Engineering a Minibinder Against PilZ

The target is the bacterial pilus assembly protein PilZ, possibly a single domain of it. Its site combines strand residues with neighboring loops and a helical patch of hydrophobic side chains.

Target sequence: MEKRGKKRVLKRLSVRFGTQKPDHTAFTHDLSSTGIFLKTTTVFSPNTRLQIELTLPDDKVIHVRGIVMWAKRIPPAFNRVIQKHGMGIHLLDIPDEYKRLIERLHL

Starting minibinder, 85 residues: QPVTKKELKDIVEEIYKDTLKDVKKNLDPKKKEDLAAFNALINYLTKEAYSNLEGKGGKFAKRPENKEEKIKEIKEIILEIYDEQ

In silico complex, binder last:
């Protein structure tokens, strides 16, 4: 049974993130109405809460909190095989600017 | 309420379907030179999937006493998803 929450669109946006300070950088791989996939080698365990600064296409930076839903790492011997590493993040208290972006992407 | 195999497969698929596509694109377990790497990678992904599911809480977090059984079940599911690609 599909639902809007599972629909994702490929969109690469600049992100800063961290547990206390958003001092790590990455790019999104895809977005949904309630989540992002961060493509990064810097991953945290599931249920970790993150502070996120997301740079929108118009260069506006928004702040949002998230929870790590899953983490995928690159095993050292398989870095030529696995390209989908990073974190799936569920967003909390989603700002209106993010909702408007999702609407423009038809999600 | 116990987690069903379908529910478990849906969660694993959500997390790992794209990763398993990468595995299928790059390794062929029918080739002798790839088999050991394939098995090692499947085992790695199985353990990682277990860790991700344990961290989510809820249905899966309630079953630590069956860890080895759950790992075997997850491996079977990962291989099913891989074969379906």
């Amino acid at each position: 049974m599909e639902k809007r929450g599972k629909k994702r669109v490929l969109k690469r946006l600049s992100v800063r993130f961290g547990t206390q300070k958003p001092d790590h950088t990455a790019f999104t791989h895809d977005l949904s109405s309630t989540g992002i996939f961060l493509k990064t080698t810097t991953v945290f365990s599931p249920n970790t809460r993150l502070q996120i600064e997301l740079t929108l296409p118009d260069d506006k930076v928004i702040h949002v909190r998230g929870i790590v839903m899953w983490a995928k790492r690159i095993p050292p011997a398989f870095n030529r095989v696995i390209q989908k590493h990073g974190m799936g993040i569920h967003l909390l208290d989603i700002p209106d600017e993010y909702k408007r972006l999702i609407e423009r992407l038809h999600l | 309420q116990p987690v069903t195999k379908k529910e478990l497969k849906d969660i694993v698929e959500e997390i790992y379907k794209d990763t398993l596509k990468d595995v299928k694109k790059n390794l062929d377990p029918k080739k002798k030179e790839d088999l050991a790497a394939f098995n090692a990678l499947i085992n790695y992904l199985t353990k990682e999937a277990y860790s991700n599911l344990e961290g989510k809480g809820g249905k899966f977090a309630k079953r630590p006493e069956n860890k080895e059984e759950k790992i075997k079940e997850i491996k079977e599911i990962i291989l099913e998803i891989y074969d379906e690609q």

In the binder's first helix, Ile15, Tyr16 and Thr19 gather around target Lys72, while Asp18 and Asp22 meet target Lys84. In its second helix, Leu41 rests on target Phe78 and Ile82, and Glu48 and Asn52 hydrogen-bond to the target backbone. All structures and binding effects here are model predictions, so experiments might show otherwise.

1. With I15L and E48A, predicted binding weakens greatly relative to the starting design, which remains the current lead. Binder Ile15 lies against target Trp70 and Lys72, and binder Glu48 hydrogen-bonds to the backbone of target Arg73. Leucine changes the branching and alanine has no polar side chain, but the variant cannot be placed reliably on the target, leaving the cause uncertain.

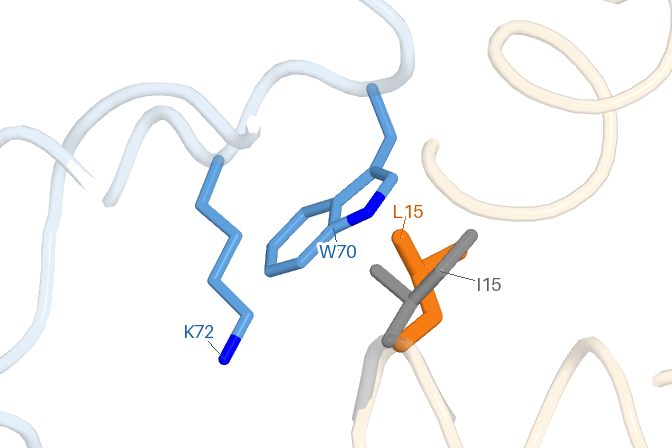
I15L beside target Trp70 and Lys72, with the old side chain gray, the new one orange and target residues blue. Each close-up shows one of several predicted models, with close polar atoms joined by dashes; the discussion ignores those that don't recur across predictions.

2. The binder with A40K and N52Q is predicted to fall far short of the current lead. In the second helix, Lys40 leans on target Phe78, while Gln52 keeps the backbone hydrogen bond to target Ala71 and reaches target Pro46. Added contact is no guarantee of benefit, perhaps because a charge now adjoins a hydrophobic patch.

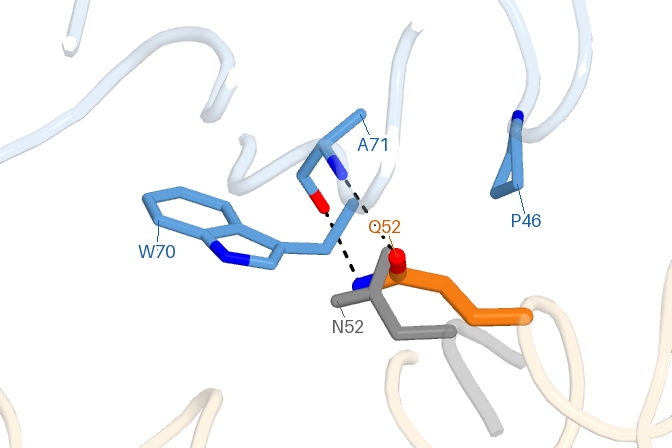
N52Q with target Pro46, Trp70 and Ala71.

3. Modelled binding by the D22E and L27R variant trails that of the current lead badly. Binder Asp22 forms a salt bridge with target Lys84 and a hydrogen bond to the backbone of target Gln83; the longer glutamate loses both. In the binder's loop, Arg27 only grazes target Phe78 and Val81, which offer its charge no counterpart.

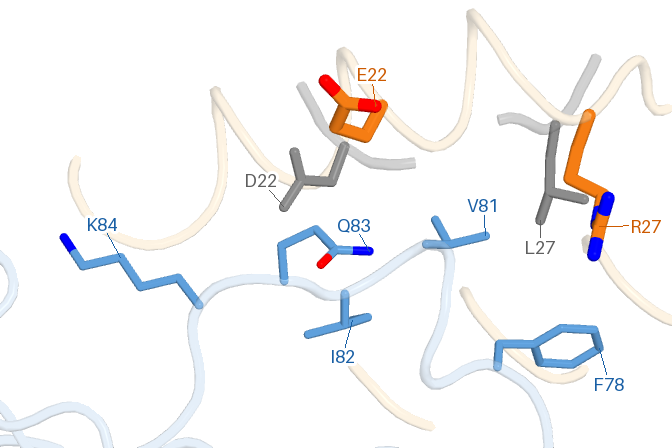
D22E and L27R with target Phe78, Val81, Ile82, Gln83 and Lys84.

4. With A37G and E48Y, computed binding drops sharply from the current lead, and no dependable bound arrangement emerges. Glycine removes a methyl group that brushes target Phe78 and may loosen the second helix. Tyrosine may be too bulky beside target Lys72.

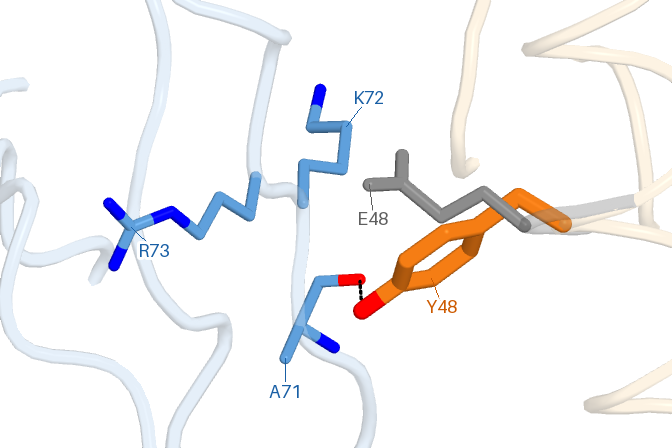
E48Y with target Ala71, Lys72 and Arg73.

5. The binder with A40K and E48I is expected to underperform the current lead severely. Its placement is uncertain, so new contacts cannot be read. Lysine again adds charge at a position near target Phe78, and the isoleucine side chain cannot hydrogen-bond to target Arg73.

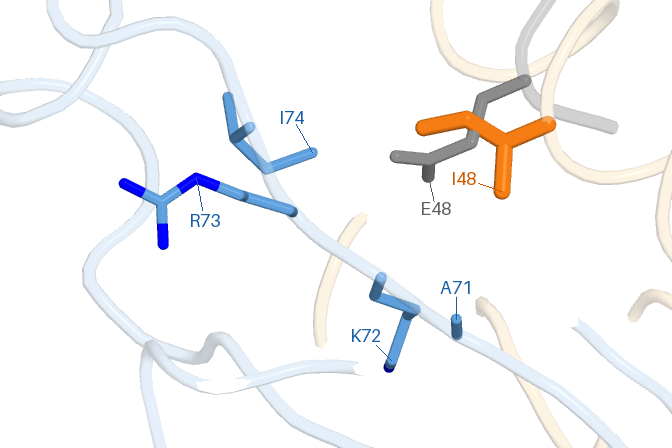
E48I with target Ala71, Lys72, Arg73 and Ile74.

6. Predicted binding by the L41A and E48P variant lags far behind that of the current lead, with no reliable complex. Alanine removes most of the side chain covering target Phe78 and Ile82, while proline probably distorts the second helix. Either edit could be responsible.

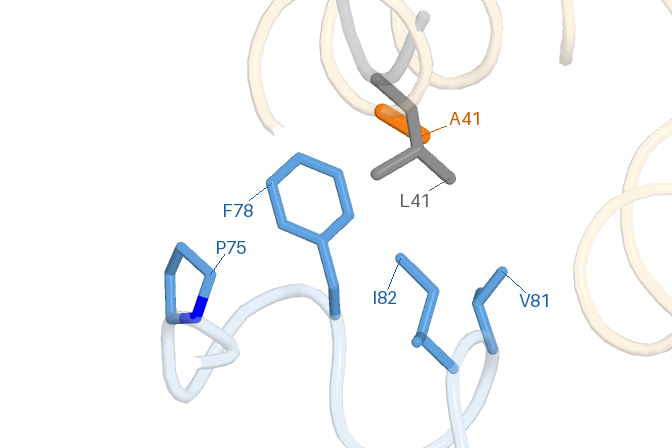
L41A with target Pro75, Phe78, Val81 and Ile82.

7. With A37L and K59I, predicted binding improves, and both edits enter the current lead. Binder Leu37 packs against target Phe78, which alanine only skims, and binder Leu27 settles onto target Val81. Loop position 59 shows no persistent contact before or after in this round, so better coverage of the aromatic ring is the likelier, though unproven, explanation.

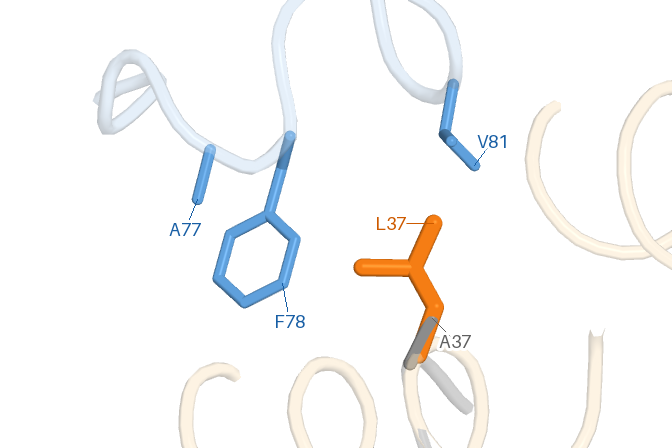
A37L with target Ala77, Phe78 and Val81.

8. The binder with T19M and E48M is computed to underperform the current lead by a wide margin. Its Met19 spreads across target Lys72, Ile74, Ile82 and Lys84, but the two edits sacrifice hydrogen bonds to target Lys72 and Arg73. Extra nonpolar contact seems a poor exchange beside these charged residues.

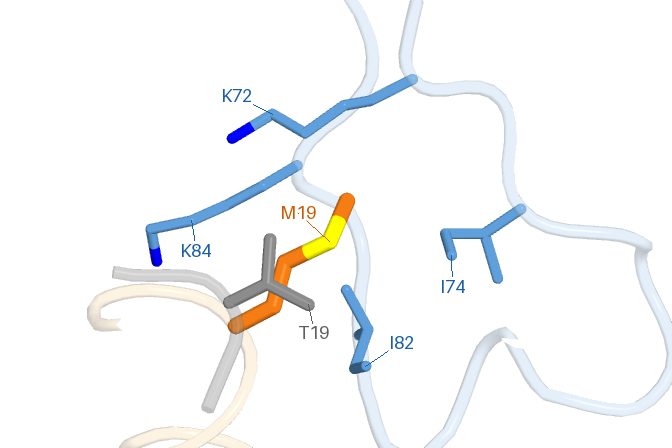
T19M with target Lys72, Ile74, Ile82 and Lys84.

9. Modelled binding by the T19D and E48S variant surpasses that of the current lead, and both edits carry forward. Binder Asp19 replaces threonine's hydrogen bond to target Lys72 with a salt bridge, while the small Ser48 scarcely reaches the target. In effect, a negative charge moves from the second helix to the first, where it may meet the lysine better. Binder Glu14 also gains a salt bridge to target Arg8.

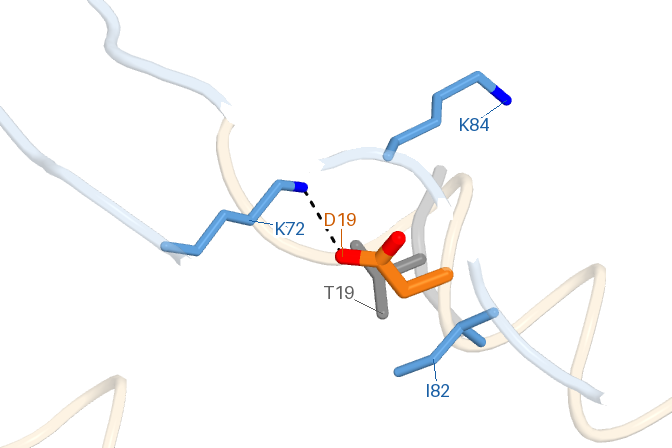
T19D with target Lys72, Ile82 and Lys84.

10. With Q1G and I11A, predicted binding is essentially unchanged, and the current lead stays. Neither the binder's first residue nor position 11 in its first helix holds a lasting target contact before or after, which probably explains the tolerance.

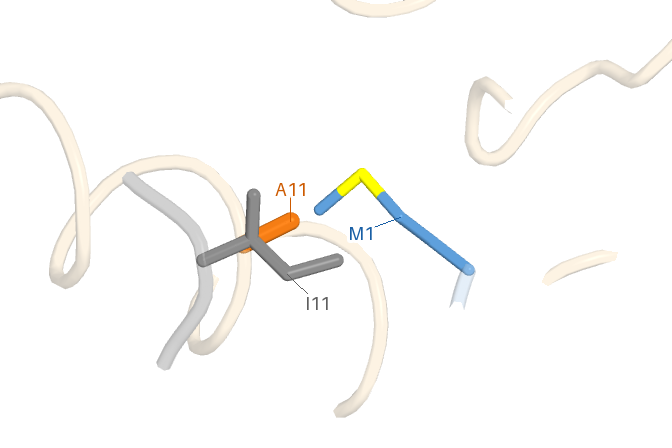
I11A with target Met1.

11. The binder with E13P and D19L is predicted to fare far worse than the current lead and has no trustworthy placement. Leucine cannot keep the salt bridge to target Lys72. Binder Glu13 hardly meets the target, but proline there may disrupt the first helix.

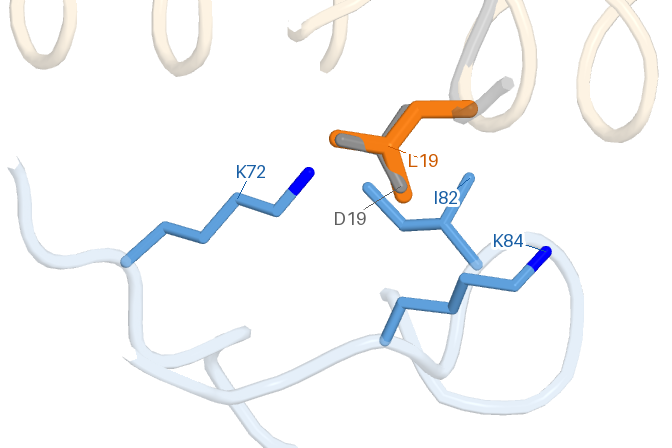
D19L, laid onto the earlier design's pose, with target Lys72, Ile82 and Lys84.

12. Computed binding by the L27V and L41Q variant falls far below that of the current lead. Binder Val27 still meets target Val81, and Gln41 retains leucine's partners, target Phe78, Val81 and Ile82. The contacts alone do not explain the loss; burying a polar amide among hydrophobic groups might.

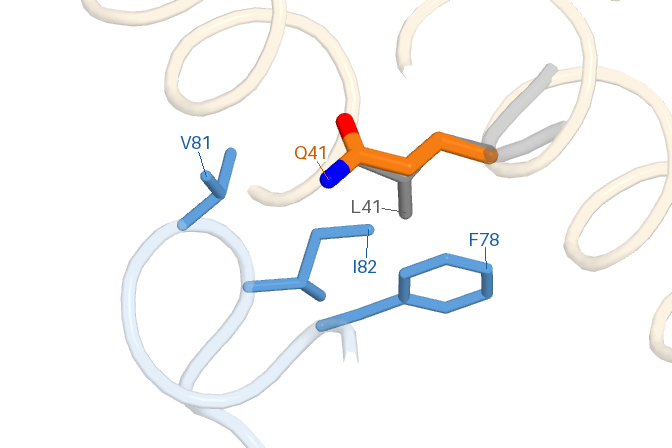
L41Q with target Phe78, Val81 and Ile82.

13. With I15L and L37K, modelled binding is much weaker than for the current lead. Binder Leu15 preserves isoleucine's contacts, while Lys37 stays on target Phe78 and adds a hydrogen bond to the backbone of target Ala77. That bond may not repay the cost of drawing a charged group partly out of water.

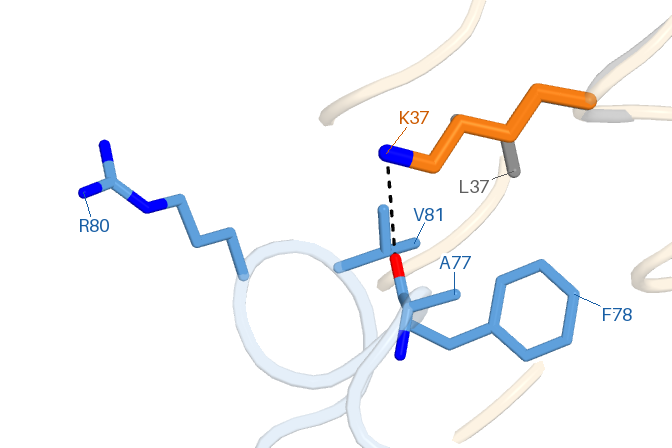
L37K with target Ala77, Phe78, Arg80 and Val81.

14. The binder with A40V and L41A is expected to underperform the current lead greatly. Both positions still touch target Phe78, but binder Ala41 no longer reaches target Val81 or Ile82. Enlarging its neighbor apparently cannot replace leucine's reach.

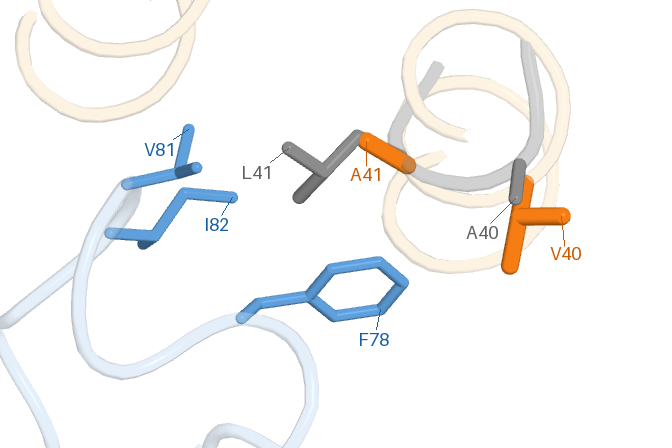
L41A and A40V with target Phe78, Val81 and Ile82.

15. Predicted binding by the D19T and L37K variant trails that of the current lead by a long way. The salt bridge to target Lys72 reverts to a hydrogen bond, lysine again lies on target Phe78, and binder Tyr44 loses contact with that ring. Charge pairing and hydrophobic packing may both suffer.

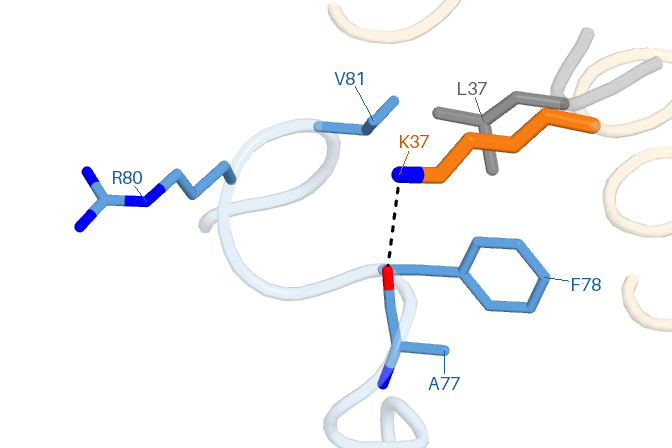
L37K with target Ala77, Phe78, Arg80 and Val81.

16. With K5R and E54F, computed binding improves, and the variant becomes the current lead. Neither position, in the first and second helix respectively, touches the target consistently before or after. Binder Ile15 regains packing against target Lys72, suggesting an indirect adjustment, but the contacts give no firm explanation.

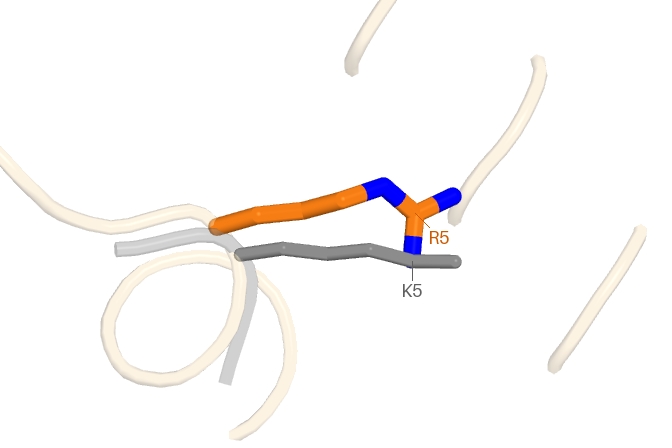
K5R, with no target residue close enough to be drawn.

17. The binder with K6A and L41E is predicted to bind far more weakly than the current lead and cannot be positioned with confidence. Binder Lys6 has no stable target partner, so suspicion falls on glutamate, which puts a charge where leucine meets target Phe78, Val81 and Ile82.

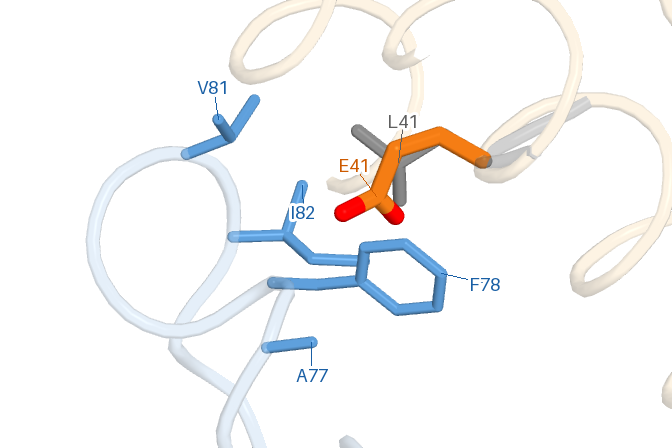
L41E, laid onto the earlier design's pose, with target Ala77, Phe78, Val81 and Ile82.

The best design is the lead from round 16, carrying K5R, T19D, A37L, E48S, E54F and K59I. Its predicted binding is far better than that of the starting design, and its interface is modelled with confidence.

Final sequence: QPVTRKELKDIVEEIYKDDLKDVKKNLDPKKKEDLALFNALINYLTKSAYSNLFGKGGIFAKRPENKEEKIKEIKEIILEIYDEQ

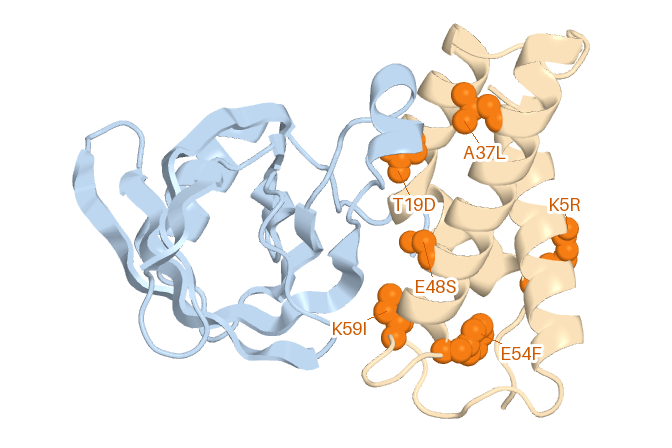
The final complex, with the target pale blue, the binder pale orange and side chains that differ from the start as orange spheres.

The predictions favor a binder that answers two kinds of surface. Against target Phe78, Val81 and Ile82, they favor leucines at binder positions 27, 37 and 41, supported by Ala40 and Tyr44. Near the target's lysines, they favor short acidic side chains: in the final model, binder Asp19 pairs with target Lys72 and Asp18 with target Lys84. Along the target's strand, binder Ile15 and Asn52 pack against Trp70 and form backbone hydrogen bonds. Binder Tyr44 bonds to the backbone of target Arg73, and binder Ile59 ultimately rests on target Met69.

The predictions disfavor variants with a small, polar or charged residue at binder position 41, lysine at 37 or 40, a nonpolar residue at 19, or proline within a helix. At position 48, the only favorable replacement is serine, accompanied by Asp19. Because every round changes two residues, these preferences are inferences from paired edits.